A nanobody against the bacterial protein EthD

A phenylalanine on a helix of EthD, a bacterial ethyl tert-butyl ether degradation protein, offers its aromatic ring to an approaching binder. Nearby lie a methionine, the aliphatic side chains of a strand, a glutamine and a loop glutamate. The binder here is a nanobody (VHH) of 124 residues.

The target sequence: MVKISILYPNSKGSRFDLSYYSQTHMPMAIDLLGTHTGFKGVSVEHGLGGATPGTEATYVAMCHYHFDAVESFMAAFTPHAAILQNDMQNYTDIEPVIQVNEVLISR

The starting nanobody: QVQLQESGGGLVQAGDSLRLSCAASGRTDEIKSMGWFRQAPGKEREFVAGIRLRSGSTHYADFVKGRFTISRDNVKNTVYLQMNSLKPEDTAVYYCAASVFTLKYWNEYLVAYWGQGTQVTVSS

Modelled complex:
């Protein structure tokens, strides 16, 4: 089980349209990627703040795709990469950080 | 799909230069970055250099130390790796790689397409 994290760093002057991201972009991505048998789920998060009171979240938004293997994620994503990546300009000017994770514990 | 074809490998002497080429064909509009990995016998494949196709920005592994330069020709859908001051430890199979992401930190997990590899052998 792997988790592919797409993280949008919080920075001054950056644009992030949370409504479009959560209501248009991510539902489209889920519909496109969710047809692959390796797809196990996704979470989409809005950063609320840092651990210290009054501190800003490190990431304004993020999503985590859950797949059975990295190869499954790449197979699901690659055919739709142009559509999904070209849609990013509709909600953000932030370059996301992408991290591949092995899931060690999940409930 | 995208196909990657490497060329330019060979046998050279220490201190020599080689230029590797990688031509991309097929649905090349979906790839955002290209780069090179290498694998010596008995070792894991390691990142060498990468380039973002739209911006032209480049990233290099620390062991390159200015000896290698990656460049692109977007008209030909080709990237090049100019390898100067070659050392015996540069002996490896060099693989072209393409990603659908604009990668800051190259890792092989996010490579969408691989070439078949071209051998570079540097004798002392």
């Amino acid at each position: 089980m792997v988790k592919i994290s797409i993280l949008y760093p919080n920075s001054k002057g950056s644009r992030f349209d949370l409504s479009y991201y959560s209501q248009t972009h991510m539902p489209m991505a889920i519909d496109l990627l969710g047809t692959h048998t390796g797809f196990k789920g996704v979470s989409v998060e809005h950063g609320l703040g840092g651990a210290t009171p009054g501190t800003e979240a490190t990431y304004v938004a993020m999503c985590h795709y859950h797949f059975d293997a990295v190869e499954s994620f790449m197979a699901a994503f690659t055919p739709h990469a142009a559509i999904l990546q070209n849609d990013m300009q509709n909600y953000t000017d932030i370059e996301p950080v992408i991290q591949v994770n092995e899931v060690l514990i999940s409930r | 799909q995208v196909q990657l074809q490497e060329s330019g490998g060979g046998l050279v002497q220490a201190g020599d230069s080689l230029r590797l080429s990688c031509a991309a064909s097929g649905r090349t509009d979906e790839i955002k970055s290209m780069g090179w990995f290498r694998q010596a016998p008995g070792k894991e494949r390691e990142f060498v250099a990468g380039i973002r196709l739209r911006s032209g920005s480049t990233h290099y592994a620390d062991f390159v130390k200015g000896r290698f330069t990656i460049s692109r020709d977007n008209v030909k859908n080709t990237v090049y790796l100019q390898m100067n001051s070659l050392k015996p430890e540069d002996t490896a199979v060099y693989y072209c790689a393409a990603s659908v992401f604009t990668l800051k930190y190259w890792n092989e997990y996010l490579v969408a397409y691989w070439g078949q590899g071209t051998q570079v052998t540097v004798s002392s």

All structures and binding outcomes described here are computed rather than measured. Residues are numbered sequentially along each chain, not by an antibody scheme.

The target's phenylalanine is Phe77, and the starting binder meets it with Val100 and Phe101 of CDR3, its third antigen-binding loop. Further along that loop, Tyr109 and Leu110 reach the target's strand, which has a Val100 of its own. In CDR2, the binder's Arg52 pairs with target Glu95. Each step edits the best design so far and is compared with it, and only an improvement is carried forward.

Step 1. The predicted outcome of editing Phe101 to Lys in CDR3 is a loss for engagement of the target. The original ring rests against target Phe73, Met74, Phe77 and Ile98, while the lysine variant cannot be placed reliably. A charged amine is probably a poor substitute in such oily surroundings, which offer little to replace the water it must shed.

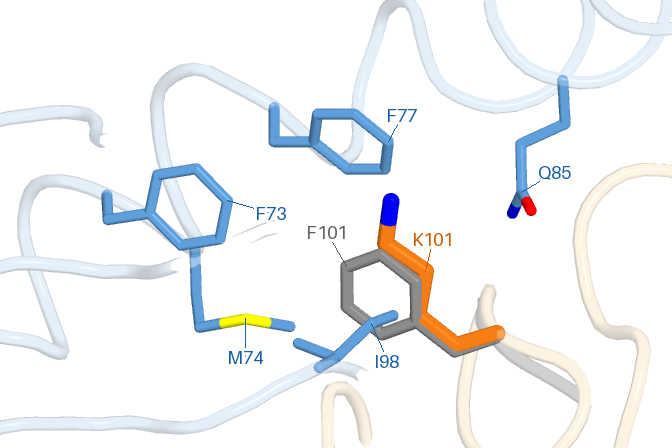
Phe101 to Lys, with the variant laid onto the earlier design's pose, showing the old side chain in gray, the new one in orange, and target Phe73, Met74, Phe77, Gln85 and Ile98 in blue. Dashes in these pictures mark polar contacts in a single prediction; only those that persist from model to model count as bonds in the text.

Step 2. Thr102 to Arg, in CDR3, is predicted to be binding-neutral. Threonine only grazes target Glu95, and arginine does the same, forming no salt bridge despite its opposite charge. Elsewhere, the binder's Leu110 comes away from target Ile98. Thr102 stays.

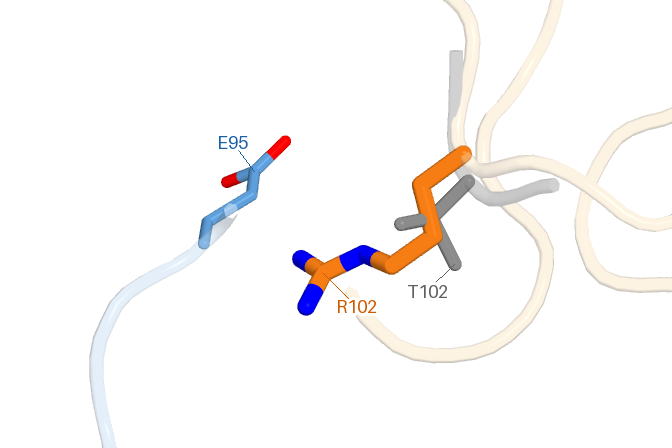
Thr102 to Arg, beside target Glu95.

Step 3. The computed outcome of Val100 to His in CDR3 is no real change in binding to the target. Valine lies against target Phe77 and Ala81 and makes a backbone hydrogen bond to Gln85. Histidine keeps these and adds packing and a hydrogen bond with target Thr78, while binder Thr102 gains a hydrogen bond to target Glu95. However, binder Phe101 loses target Met74, and binder Tyr109 loses target Val100. The gains and losses may cancel, and the edit is not kept.

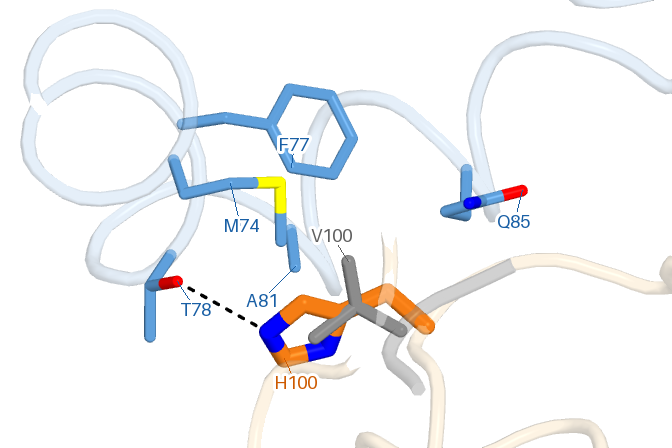
Binder Val100 to His, with target Met74, Phe77, Thr78, Ala81 and Gln85.

Step 4. For engagement of the target, the modelled outcome of Ala112 to His in CDR3 is a loss. Alanine sits just within reach of target Met74 and Thr78, and the histidine variant has no dependable bound arrangement. There may be too little room for a ring this close to the helix.

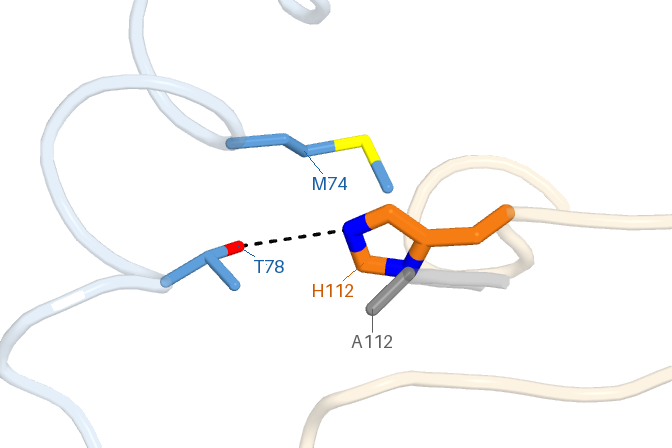
Ala112 to His, near target Met74 and Thr78.

Step 5. Phe101 to Val is a predicted loss for binding. Where the binder's phenylalanine spans target Phe73, Met74, Phe77 and Ile98, valine leaves the placement of the nanobody uncertain. Taken with the lysine result, this suggests that being nonpolar is not enough, and that the position needs the reach and broad face of the ring.

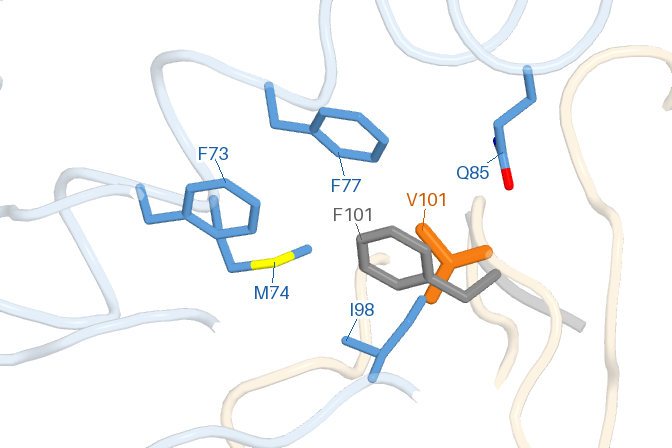
Phe101 to Val, among target Phe73, Met74, Phe77, Gln85 and Ile98.

Step 6. The expected outcome of Glu30 to Val, in CDR1, is no real change in binding. Glutamate brushes target Thr78, and valine makes no lasting contact. The position seems too peripheral for its charge to matter much, and Glu30 remains.

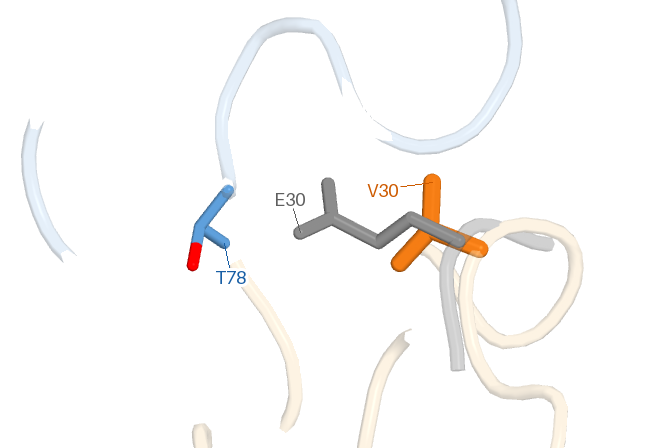
Glu30 to Val, near target Thr78.

Step 7. Editing the binder's Val100 to Asn results in a predicted loss of engagement. Valine covers target Phe77 and Ala81, whereas the asparagine variant yields no trustworthy pose. The two side chains are similar in size, so the likely problem is a small polar amide facing a nonpolar surface. Histidine is also polar, but its ring may compensate by packing.

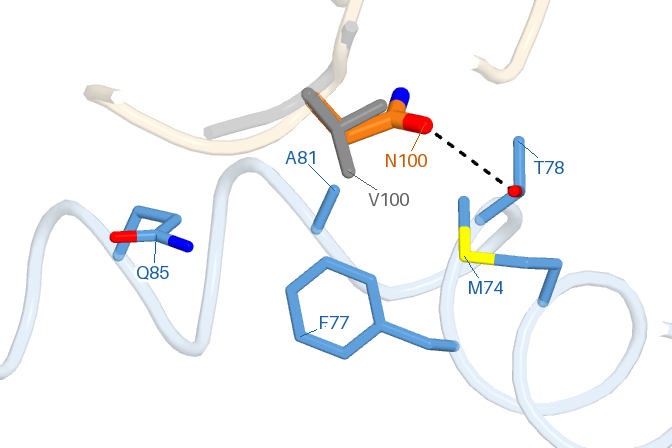
Binder Val100 to Asn, with target Met74, Phe77, Thr78, Ala81 and Gln85.

Step 8. Arg52 to Ala, in CDR2, is computed to be binding-neutral. The salt bridge to target Glu95 disappears and alanine finds no steady partner, though binder Lys32 now leans on target Gln85. Salt bridges exposed to water often contribute little, because both charges are well solvated when apart, and that may apply here. Arg52 is retained.

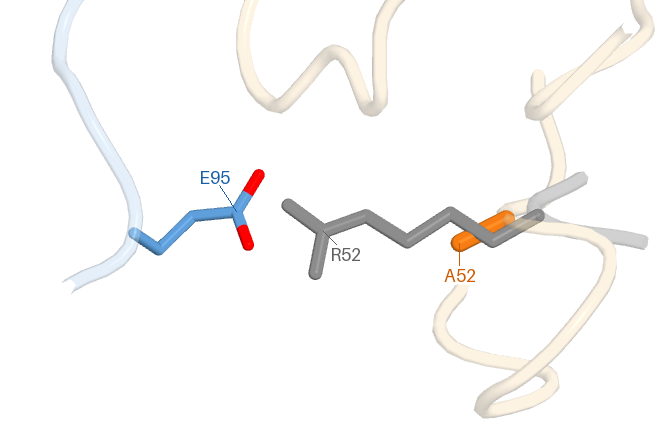
Arg52 to Ala, with target Glu95.

Step 9. The predicted outcome of binder Val100 to Met is a loss of binding to the target. Valine's fit against target Phe77 and Ala81 gives way to a complex too uncertain to interpret. Methionine is hydrophobic too, but it is long and flexible, and perhaps settles less readily on the helix than compact valine does.

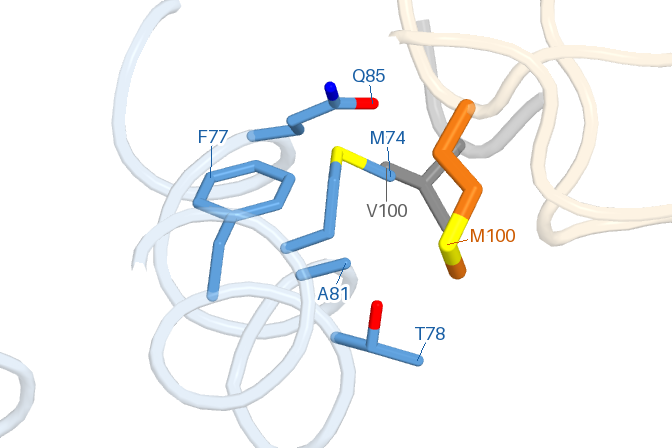
Binder Val100 to Met, with target Met74, Phe77, Thr78, Ala81 and Gln85.

Step 10. The outcome of Leu103 to Phe in CDR3 is a predicted improvement in engagement of the target. Leucine has no consistent contact, but phenylalanine lies against target Met88, Glu95, Pro96 and Ile98. A flat ring suits methionine and proline surfaces, and it appears to claim a patch that leucine leaves unused. Meanwhile, binder Leu110 picks up target Phe73 and Met74, and binder Phe101 gives up target Phe73. The edit is carried forward.

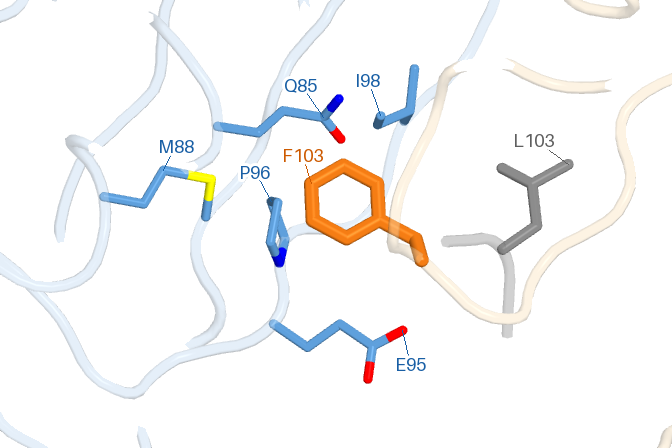
Leu103 to Phe, with the old binder laid onto the new pose, beside target Gln85, Met88, Glu95, Pro96 and Ile98.

Step 11. Tyr113 to Ser, at the end of CDR3, is modelled as binding-neutral. Tyrosine only skims target Thr78, and serine has no regular contact. The ring apparently contributes little in this design, but removing it brings no benefit, so it stays.

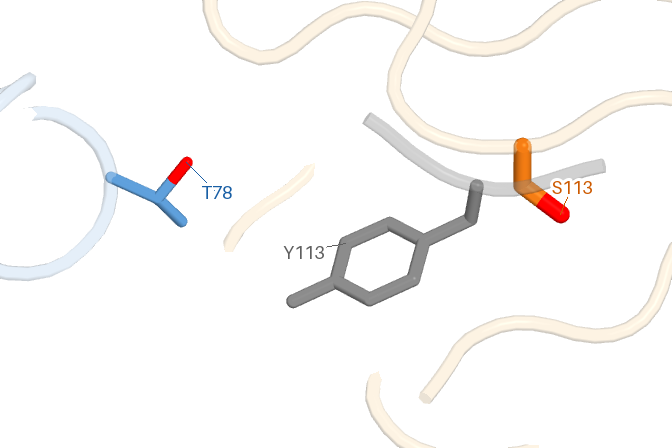
Tyr113 to Ser, near target Thr78.

Step 12. The computed outcome of Tyr109 to Ile in CDR3 is a loss of binding to the target. Both side chains touch target Val100, so the visible differences lie elsewhere. Binder Thr102 loses the backbone hydrogen bond to target Gln85 that it makes in the best design so far, and binder Leu110 leaves target Phe73 and Met74. Tyrosine may help hold the loop in shape.

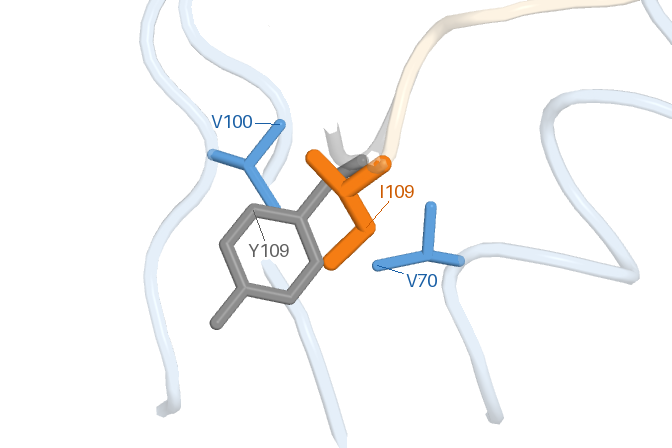
Tyr109 to Ile, with target Val70 and Val100.

Step 13. For engagement of the target, binder Val100 to Trp brings a predicted loss. Tryptophan adds target Met74 to the Phe77, Thr78 and Ala81 that valine now covers. Binder Lys32 also gains a hydrogen bond to target Asn86, and binder Phe101 regains target Phe73. Yet the backbone hydrogen bonds from positions 100 and 102 to target Gln85 both vanish, and binder Tyr109 parts from target Val100. The bulky indole probably displaces the loop at a cost that the extra contacts do not repay.

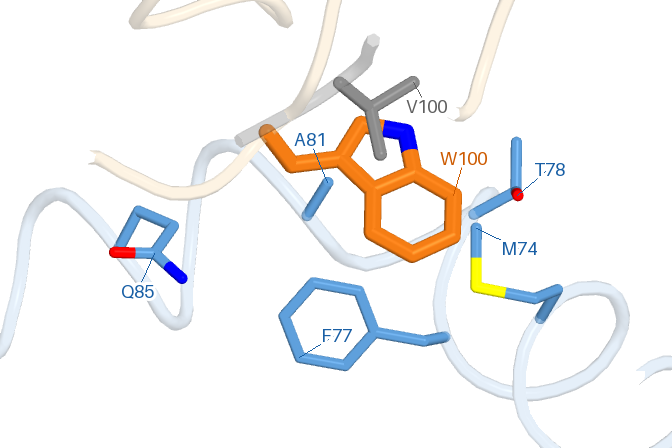
Binder Val100 to Trp, with target Met74, Phe77, Thr78, Ala81 and Gln85.

Step 14. Thr102 to Leu in CDR3 is a predicted gain for binding. Threonine hydrogen-bonds to target Gln85 through both backbone and side chain. Leucine keeps the backbone bond and lays its side chain against the glutamine instead. Binder Tyr113 also settles onto target Thr78, while binder Leu110 releases target Phe73. Nonpolar packing may be worth more here than a hydroxyl bond that water can supply equally well. Leu102 joins Phe103 in the best design so far.

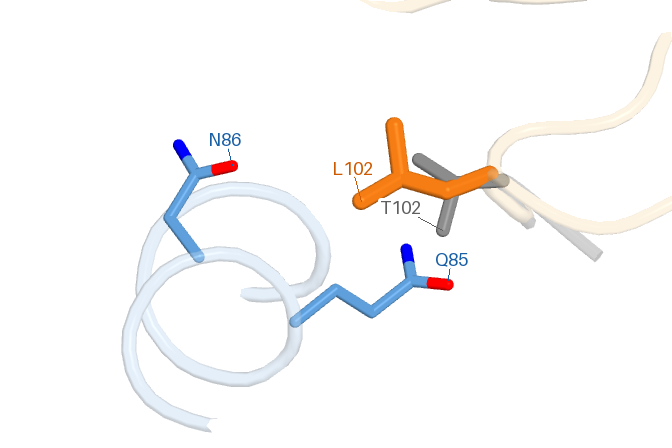
Thr102 to Leu, beside target Gln85 and Asn86.

Step 15. The expected outcome of Phe103 to Met is a large loss of binding to the target. The binder's ring covers target Met88, Glu95 and Pro96, and methionine holds none of them. Binder Val100, Leu102 and Tyr109 also lose their packing against target Thr78, Gln85 and Val70, respectively. Binder Arg52 and Lys104 now engage target Glu95, and binder Phe101 reaches target Phe73, without making up the difference. The rigid ring seems to seat the whole loop in a way that a flexible chain does not.

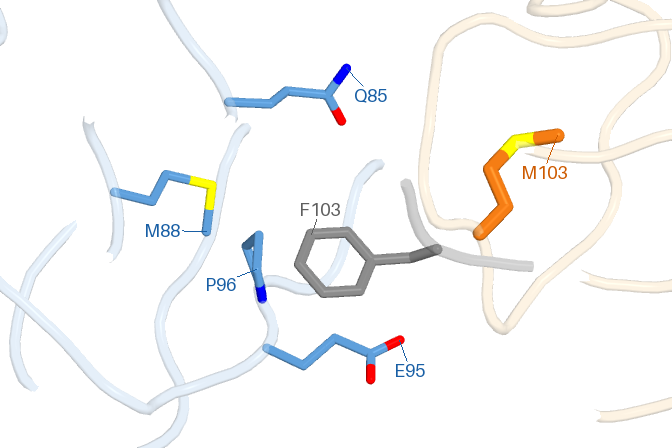
Phe103 to Met, with target Gln85, Met88, Glu95 and Pro96.

Step 16. The modelled outcome of Tyr109 to Ser for engagement of the target is a large loss. In the best design so far, the binder's tyrosine spans target Val70 and Val100. Serine retains only Val70, and binder Tyr113 slips off target Thr78. Since isoleucine also falls short, a large aromatic side chain is probably useful both for covering these valines and for supporting the loop.

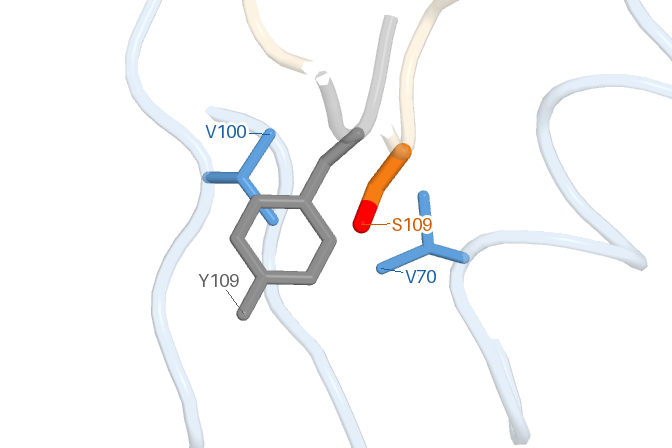
Tyr109 to Ser, with target Val70 and Val100.

Step 17. Phe103 to Leu, which restores the binder's starting residue, is a large predicted loss for binding. Contact with target Met88, Glu95 and Pro96 disappears at this position. Binder Leu102 loses both its backbone bond and its packing with target Gln85, and binder Val100 leaves target Thr78. The salt bridge from binder Arg52 to target Glu95 returns, as does the contact of binder Phe101 with target Phe73. The ring at 103 thus appears to help position its neighbour at 102.

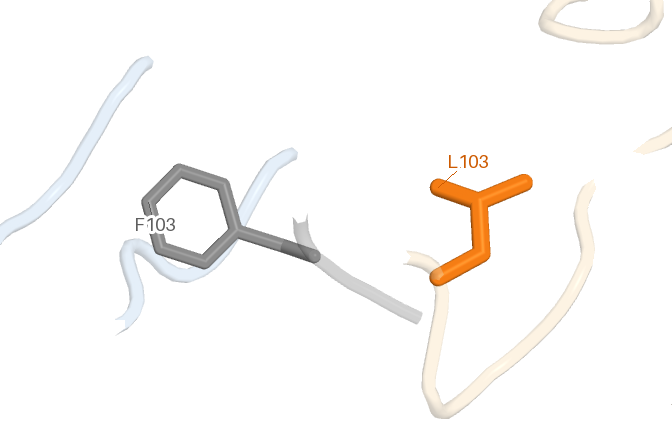
Phe103 to Leu, with the old binder laid onto the new pose and no target residue close enough to be drawn.

Step 18. The predicted outcome of Val111 to Ile in CDR3 is a gain in binding to the target. Isoleucine is larger by one carbon, but both residues make only glancing contact with target Met74, so the contacts do not explain the result. The edit is kept.

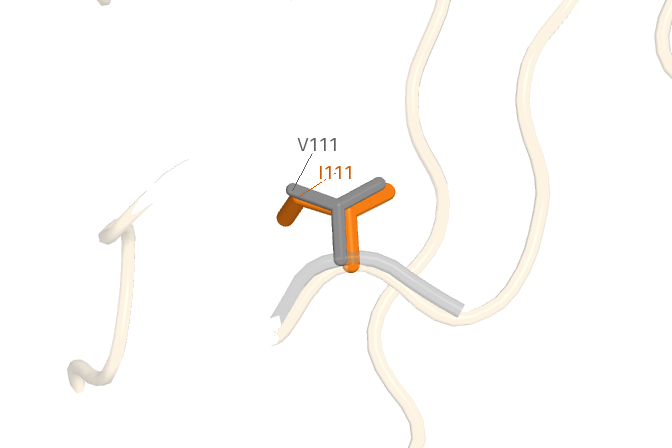
Val111 to Ile, with no target residue close enough to be drawn.

The best design overall combines Thr102 to Leu, Leu103 to Phe and Val111 to Ile. It is predicted to bind far better than the starting nanobody, and its interface is modelled with confidence.

The final sequence: QVQLQESGGGLVQAGDSLRLSCAASGRTDEIKSMGWFRQAPGKEREFVAGIRLRSGSTHYADFVKGRFTISRDNVKNTVYLQMNSLKPEDTAVYYCAASVFLFKYWNEYLIAYWGQGTQVTVSS

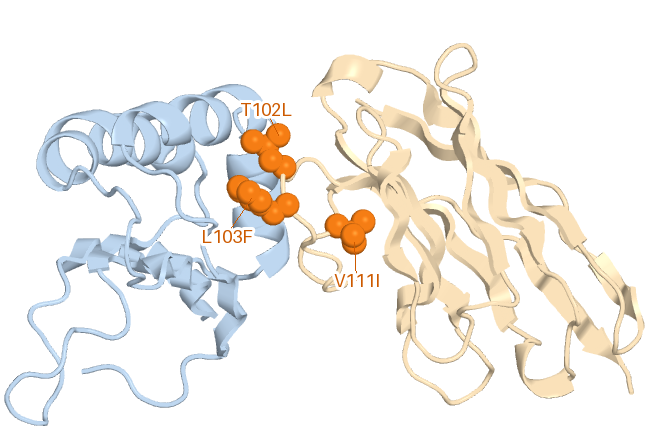
The whole final complex, with the target in pale blue, the binder in pale orange, and the edited side chains Leu102, Phe103 and Ile111 as orange spheres.

For this target, the predictions favor a binder whose CDR3 spreads aromatic and aliphatic side chains over a mostly nonpolar surface. Aromatic rings are preferred at three binder positions: Phe101 against target Met74, Phe77 and Ile98, Phe103 against target Met88, Glu95 and Pro96, and Tyr109 against target Val70. Binder Val100 and Leu102 combine packing with backbone hydrogen bonds to target Gln85. Compact valine suits position 100, where histidine is tolerated, while leucine is favored over threonine at 102 and isoleucine over valine at 111.

Other binder residues complete the modelled interface. Tyr105 hydrogen-bonds to the backbone of target Pro96 and rests on Ile98, and Leu110 covers target Ile98 and Val100, though neither is tested by an edit. Tyr113 meets target Thr78.

The predictions argue against replacing the rings at binder positions 101, 103 and 109, even with the hydrophobic alternatives tried, and against asparagine, methionine or tryptophan at 100 or histidine at 112. Removing the charge at 30 or 52, or adding one at 102, makes little computed difference. What they favor is well-fitted nonpolar packing that leaves the loop's backbone bonded to target Gln85.